The target is a bacterial methyltransferase type 12 domain-containing protein.

Target sequence: MDSSRQKQHYTEIHDAYEAHYYDASSMKYRSRFIYDWLFNHIDLSNASIADLACGSGYNSLAVMERFSDVRTVGFDISEPACESYKRTTGNAAQVLDLTRPAEIKEQFDGAIVVGGLHHCVVDLAQTLRNIAAMVRPGGHLLMMEPSADFALNVVRDKWYASDKYFDAPTEQALSHNAILKQAAPYFEGEAVRYFGGLAYFLILNSLVMRVPLGVKPMLWPIVKPIEVAFGNIPWSGMYPCFLAKWKRTGVPVSGCATIQ

Starting nanobody binder, numbered sequentially along the chain: EVQLVESGGGLVQPGRSLTLSCAASGFTIRVKYMGWYRQAPGKQRELVAAILAAFIVYADSVKGRFTISRDNAKNSIYLQMNSLRPEDTALYYCAKSDGYPIDLVLESDIDYWGQGTQVTVSS

Folding the sequences together gives this model.
């Protein structure tokens, strides 16, 4: 088998993965249950935004859709991810390991991290310090992460332990209250919302749930209102994920003294 | 409300050129999948060209002859059709989707269709 055939096979696996997580139905889910909440009551027009753990840049596209003249810059530990970000968004990206001390050359009016912090657990304190150095006082950090509060984590962990795609020692759900405590004194919590129900599993996680791509558009209008109603239960243990808005305080990051 | 309005269709002779326009309202096209589709009489609708962010794709039958473009200020896409052939005769539709990536958007992922503009290439 020649290298052209191996490249085509690898591309087909990657294409199938992306099709399930970023198809139109999944993007409608992300818009309704992630982006609408994260960007509600915050005007990022004319702002500079850091997209942390930026991946291919689809979260930056969501910002650009909602706000005029916003400038996004991608940051990811993966050089291929940064290259994909540039192609997708047309914007700048930089390779950055948030878990290690970094020279922060630019401050932003805000930052987003969508599913990125749970990859930084090896040194979350250093990660949060780097993020604090990147966000101007008064700016926001907007995030979505898997929740450690979810009552069915034991079932989810056993399910994923049998699947080679999930390396449990390096990917952990996060407790919102615990990570906010670690981010003090640099950030104050403004809002948190727990989310994820039937549509989270059948639409956004359709690859794992074995839902065919062609069925998803017909399912979405059915499961969307069910998930809207489900999201009103005020117990965090019902939900696999959380969203949060944190405000950057005026406290300077250690070792970032201004020299006049 | 989302609307897609095509224009620029007509009757042309083989070998000539035509430019189709699609004006979008109710959303910003800059970061959305926008596509041109066509349906010849008695045939299934097929993708002609699409644009999403920095990416463009073409059907094999039109590569080198057709060019899709986007004008963000006018919230419009265009299809420049050169070296037209009788087999290009079809009703041409503008389409919008929320899906990614560009080459994996299925017809079932199309959220909105225009009414279509007729292109007839007659010798």

All structures and binding outcomes here are computer predictions, not measurements.

## Trial 1: G99P and P101S

Does the binder attach better after G99P and P101S in its CDR3 loop?

Prediction: No, it attaches far less well. In the starting design, Gly99 lightly brushes the target's Tyr22, Asp23 and Ala24, while Pro101 rests against target Glu18. The variant has no reliable modelled position on the target. Adding one proline and removing another may reshape the loop, but the two effects cannot be separated.

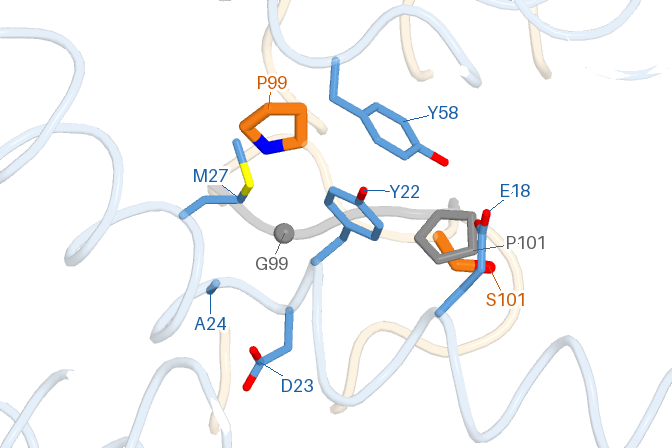
G99P and P101S laid onto the parent's pose, with old side chains gray, new ones orange, and target Glu18, Tyr22, Asp23, Ala24, Met27 and Tyr58 blue. Here and below, any dashes link polar atoms that lie close in one sampled model; the discussion ignores those that don't recur across predictions.

## Trial 2: A54Y and P101K

What do A54Y in CDR2 and P101K in CDR3 do to binding?

Prediction: They weaken it greatly. The binder's Ala54 only grazes target Arg87 and Thr88, and Pro101 meets target Glu18. Although lysine could in principle pair with that glutamate, no convincing complex emerges. The bulky tyrosine, the loss of proline's rigidity, or both could be responsible.

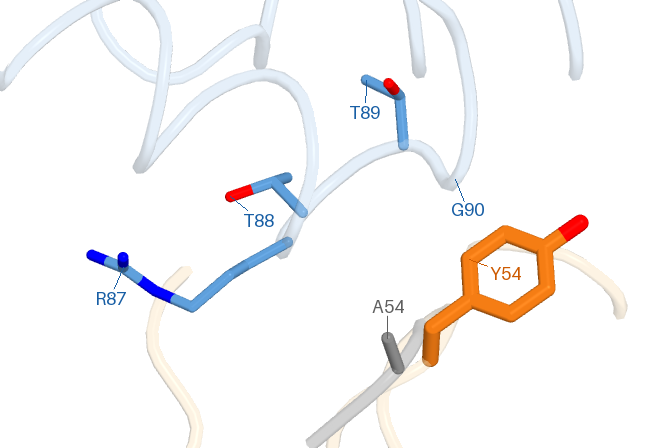
A54Y with target Arg87, Thr88, Thr89 and Gly90.

## Trial 3: A54Q and Y100W

How does the variant with A54Q and Y100W bind compared with the parent sequence?

Prediction: It binds much more weakly. In CDR3, Tyr100 forms a backbone-to-backbone hydrogen bond with target Tyr22 and nestles against target Met27, Tyr58 and Leu61. Tryptophan may be too broad for that space, but the variant cannot be placed reliably, and the longer glutamine in CDR2 may also contribute.

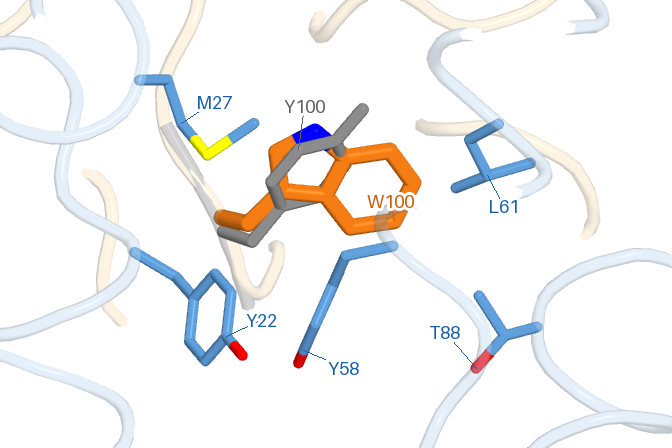
Y100W with target Tyr22, Met27, Tyr58, Leu61 and Thr88.

## Trial 4: A54D and S108L

Do A54D in CDR2 and S108L in CDR3 help the binder attach?

Prediction: No, it attaches less well. Both original residues are small and make only glancing contact, Ala54 with target Arg87 and Thr88, and Ser108 with target Gly214 and Pro217. An aspartate near an arginine looks attractive, but without a dependable structure for the variant, the contacts cannot explain the result.

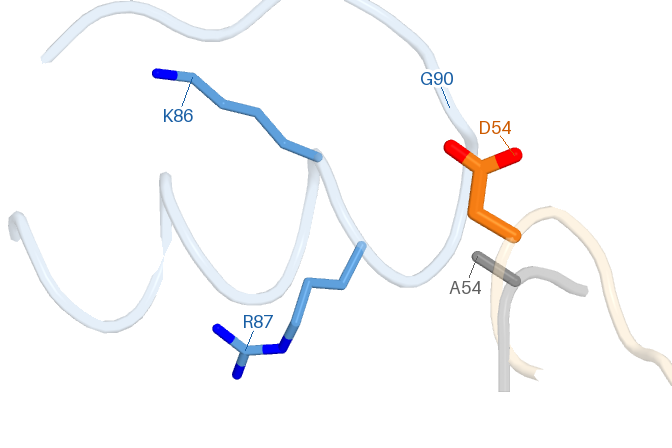
A54D with target Lys86, Arg87 and Gly90.

## Trial 5: G99A and D109E

What happens to binding with G99A and D109E, both in CDR3?

Prediction: It strengthens, and this variant becomes the parent sequence. Ala99 settles against target Asp23 and Ala24, which glycine hardly reached. Glu109 keeps the Ala24 contact and adds one with Asp23, although two negative charges remain close together.

Elsewhere, the binder's Ala54 gains a backbone-to-backbone hydrogen bond with target Thr88, and Pro101 reaches target Tyr22. Alanine's methyl group plausibly fills a small gap, though either change could account for the gain.

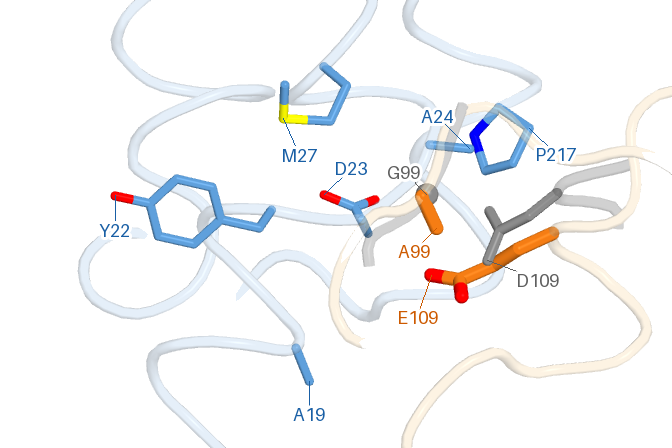
D109E and G99A with target Ala19, Tyr22, Asp23, Ala24, Met27 and Pro217.

## Trial 6: Y100L

How does the Y100L variant compare with the parent sequence?

Prediction: It binds more weakly. Leu100 preserves the backbone hydrogen bond with target Tyr22 and lies against Tyr22, Met27 and Tyr58, but it loses target Leu61. The binder's Arg30 picks up a contact with target Met64. In this parent, the shorter side chain may fill the hydrophobic patch less completely than tyrosine does.

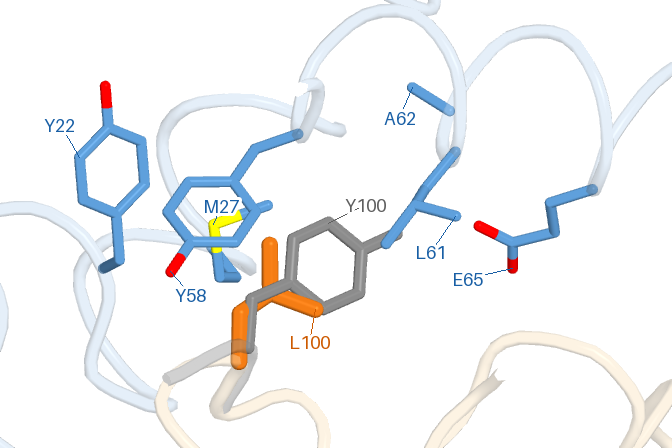
Y100L with target Tyr22, Met27, Tyr58, Leu61, Ala62 and Glu65.

## Trial 7: Y100M and P101V

Is attachment better after Y100M and P101V?

Prediction: No, it is weaker. Met100 retains tyrosine's backbone hydrogen bond and hydrophobic partners, while Val101 keeps target Glu18 but loses Tyr22. The bond from binder Ala54 to target Thr88 also disappears, as does Glu109's packing against target Asp23. These more distant losses suggest that the binder shifts, perhaps because the original rings help hold CDR3 in shape.

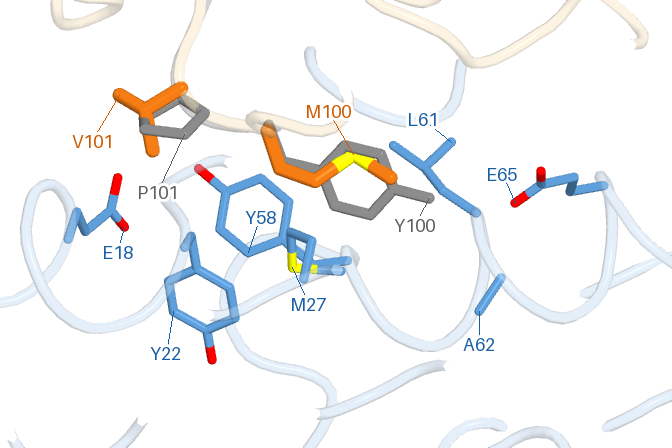
Y100M and P101V with target Glu18, Tyr22, Met27, Tyr58, Leu61, Ala62 and Glu65.

## Trial 8: D98R and P101A

What effect do D98R and P101A in CDR3 have on binding?

Prediction: They weaken it sharply, leaving no trustworthy bound structure. In the parent, Asp98 touches target Ala24 and forms a salt bridge with Lys28, while Pro101 lies against target Glu18 and Tyr22. Arginine would turn that charge attraction into repulsion, and alanine offers less surface and rigidity than proline. Either could be costly.

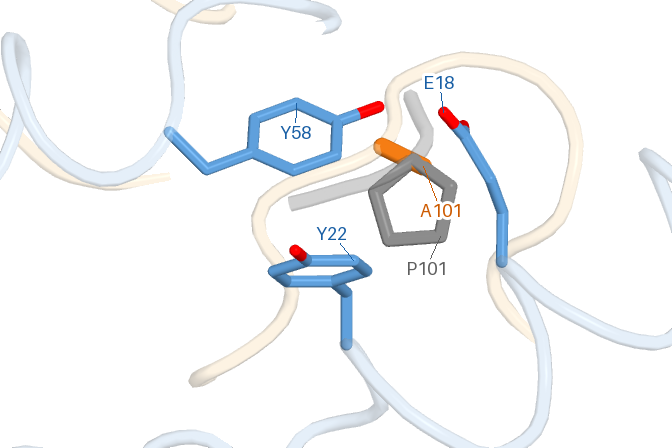
P101A laid onto the parent's pose, with target Glu18, Tyr22 and Tyr58.

## Trial 9: L52V and E109D

How does a variant with L52V in CDR2 and E109D in CDR3 bind relative to the parent sequence?

Prediction: It binds more tightly, and both changes are carried forward. Val52, like the leucine before it, only skims target Leu61 and Thr88. The restored Asp109 stays near target Asp23 but no longer presses against it, and now hydrogen-bonds to the backbone of Ala24.

The binder also gains contacts from Ala53 to target Leu61, Pro101 to target Tyr58, and Leu104 to target Glu18. The shorter side chains may let both loops settle closer, though neither change is tested alone.

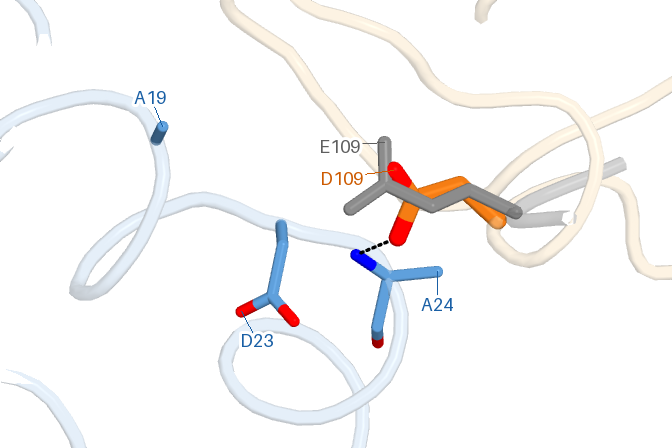
E109D with target Ala19, Asp23 and Ala24.

## Trial 10: F55R

Does F55R in CDR2 make the binder attach better?

Prediction: Yes, it attaches better, and F55R joins the parent sequence. Phe55 leans on target Arg87 alone, whereas Arg55 lies along both Arg87 and Thr88. In CDR1, Arg30 gains a hydrogen bond to the backbone of target Glu65, and Lys32 packs against that same glutamate. Two arginines might be expected to repel, but their long, flexible side chains can touch while holding their charges apart, which may be the case here.

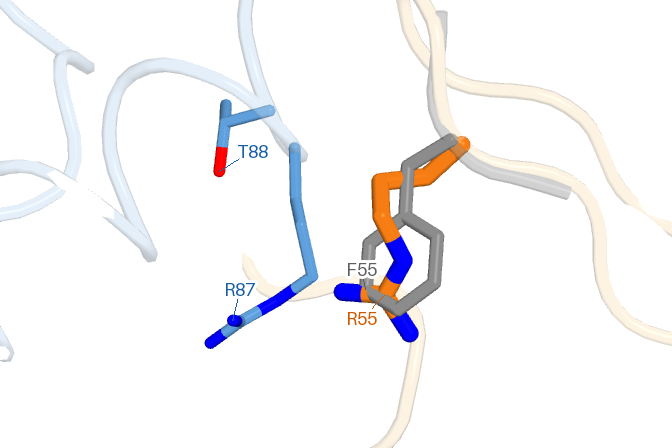
F55R with target Arg87 and Thr88.

## Trial 11: A99D

What does A99D in CDR3 do to binding?

Prediction: It weakens binding severely. Ala99 fits against target Asp23 and Ala24, and with aspartate in its place the binder finds no credible position. The change probably puts extra bulk into a tight space, along with a negative charge beside the target's own aspartate.

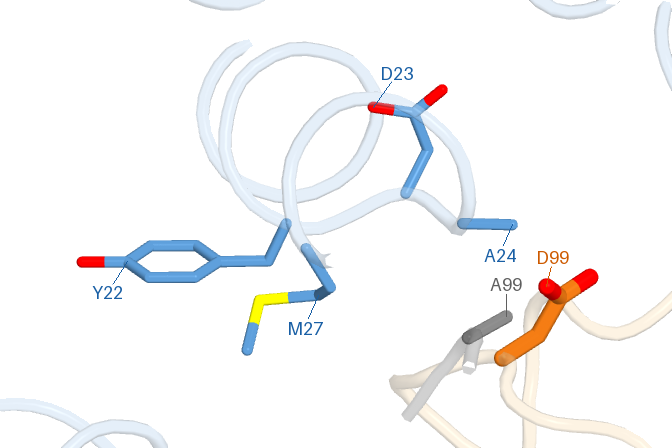
A99D with target Tyr22, Asp23, Ala24 and Met27.

## Trial 12: A99K

How does the A99K variant bind compared with the parent sequence?

Prediction: It binds far more weakly. Lysine could complement target Asp23, yet alanine's close fit against Asp23 and Ala24 again gives way to an uncertain complex. Since both charges fare badly, the likely constraint at binder position 99 is limited room, or the cost of burying any charge.

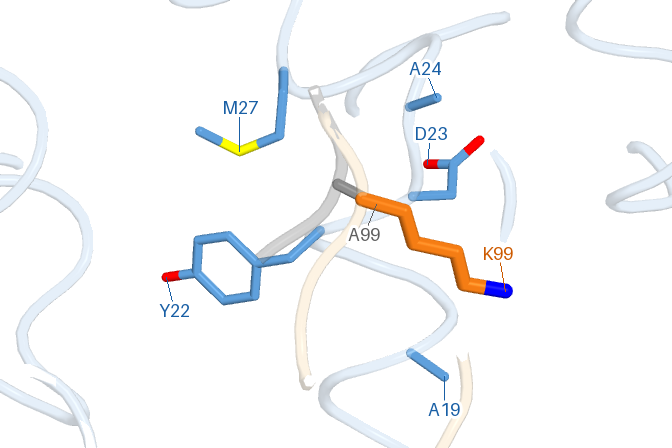
A99K with target Ala19, Tyr22, Asp23, Ala24 and Met27.

## Trial 13: Y100L and D109E

Does the binder attach better with Y100L and D109E together?

Prediction: No, about as before, so the parent sequence stays. Tyr100 in this parent also hydrogen-bonds to target Glu65. Leucine gives that up but keeps the backbone bond to target Tyr22 and the contacts with Met27, Tyr58 and Leu61. Glu109 loses aspartate's hydrogen bond and packing with target Ala24.

The binder's Ala54 gains target Thr89, while Arg30 and Lys32 lose their recently added Glu65 contacts. Keeping Leu61 may be why leucine is better tolerated than in trial 6, but the contacts do not explain why the losses cost so little.

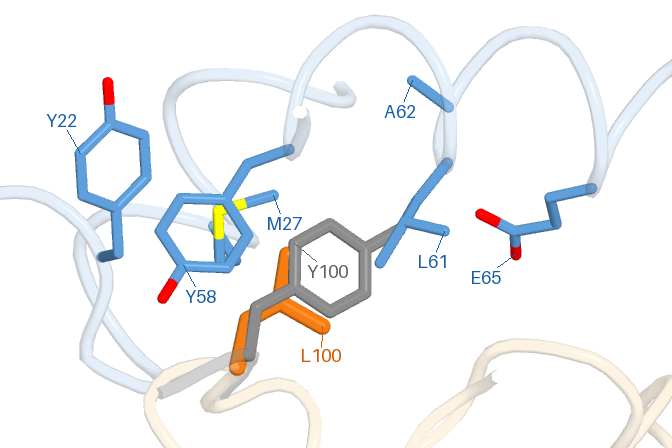
Y100L with target Tyr22, Met27, Tyr58, Leu61, Ala62 and Glu65.

## Trial 14: Y100R and S108K

How do Y100R and S108K in CDR3 affect binding?

Prediction: They weaken it. Arg100 keeps tyrosine's backbone bond and hydrophobic partners, and forms a salt bridge with target Glu65. Lys108 makes firmer contact with target Gly214 than serine does, while binder Lys32 loses its packing against Glu65. Placing a charge in a hydrophobic patch may cost more than the salt bridge returns, though Lys108 could share the blame.

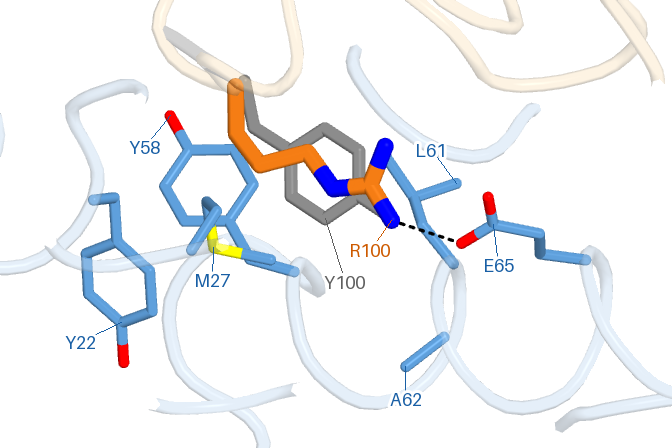
Y100R with target Tyr22, Met27, Tyr58, Leu61, Ala62 and Glu65.

## Trial 15: A53L and S108Y

With A53L in CDR2 and S108Y in CDR3, how does the binder compare with its parent?

Prediction: It binds much more weakly, despite touching more of the target. Ala53 meets only target Leu61, whereas Leu53 also reaches Met64 and Thr89. Tyr108 replaces serine's light touch with packing against target Leu213, Gly214 and Pro217.

However, binder Arg55 now has its charge close to target Arg87, and binder Arg30 loses its hydrogen bond to target Glu65. The added bulk may push the loops out of their preferred positions.

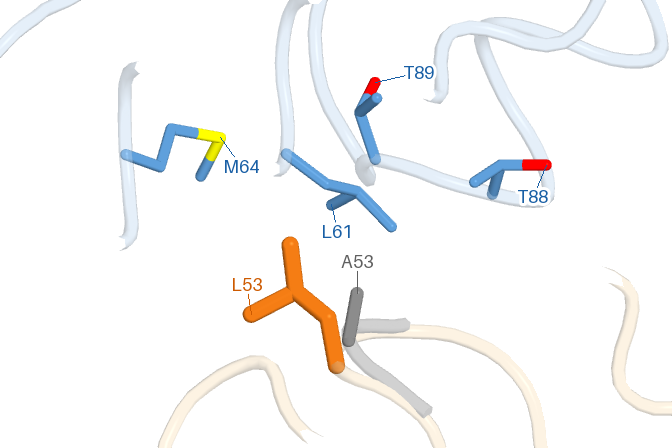
A53L with target Leu61, Met64, Thr88 and Thr89.

## Trial 16: R55V

Does R55V in CDR2 improve attachment?

Prediction: No, the binder attaches less well. Val55 keeps target Arg87 but loses Thr88, and binder Arg30 again loses its bond to the backbone of target Glu65. Together with the phenylalanine comparison, this suggests that reach and flexibility matter more here than hydrophobicity.

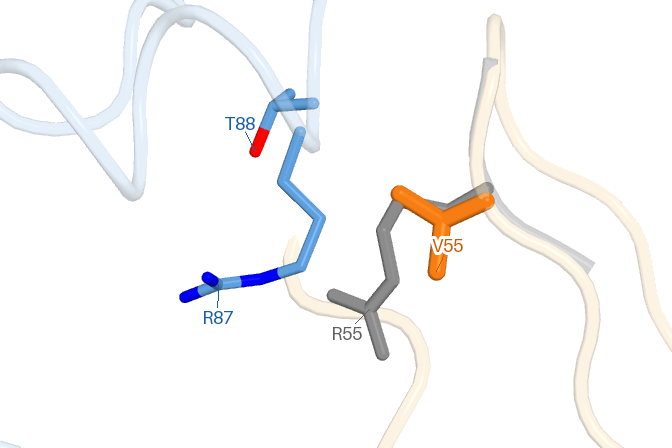
R55V with target Arg87 and Thr88.

## What this target wants from a binder

The best design overall comes from trial 10 and is predicted to bind far better than the start. It carries L52V, F55R and G99A, with position 109 back at its original aspartate.

Final sequence: EVQLVESGGGLVQPGRSLTLSCAASGFTIRVKYMGWYRQAPGKQRELVAAIVAARIVYADSVKGRFTISRDNAKNSIYLQMNSLRPEDTALYYCAKSDAYPIDLVLESDIDYWGQGTQVTVSS

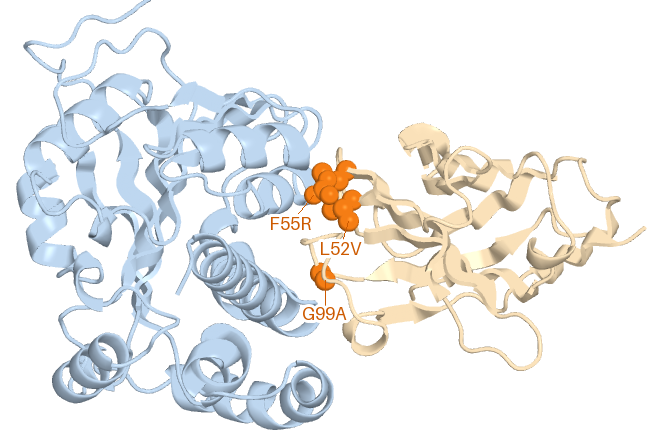
The whole final complex, with the target pale blue, the binder pale orange, and side chains that differ from the start as orange spheres.

The predictions favor a CDR3 that fits closely around the target's Tyr22 to Lys28. The binder's Asp98 and Asp111 supply negative charges for Lys28, Ala99 offers a small, neutral side chain, and Asp109 bonds to the backbone of target Ala24. Tyr100 covers the target's hydrophobic Met27, Tyr58 and Leu61 and hydrogen-bonds to Glu65. No variant replacing it does better, though one with leucine draws level. Pro101 and Leu104 add nonpolar contact around target Glu18.

In CDR1, the modelled interface uses Val31 against target Leu61 and Met64, Arg30 to bond with the backbone of target Met64 and Glu65, and Lys32 to pair with Glu65's charge. In CDR2, the predictions favor small residues at 53 and 54, followed by a long arginine at 55 lying along target Arg87 and Thr88.

The clearest things to avoid in the binder are a charged residue at 99 and a short valine at 55. Replacing Pro101, reversing the charge at 98, and enlarging 53, 54 or 108 also go with weaker predicted binding, although that evidence comes only from paired changes. Extra contacts alone are a poor guide here, since larger side chains can touch more of the target while predicted binding falls.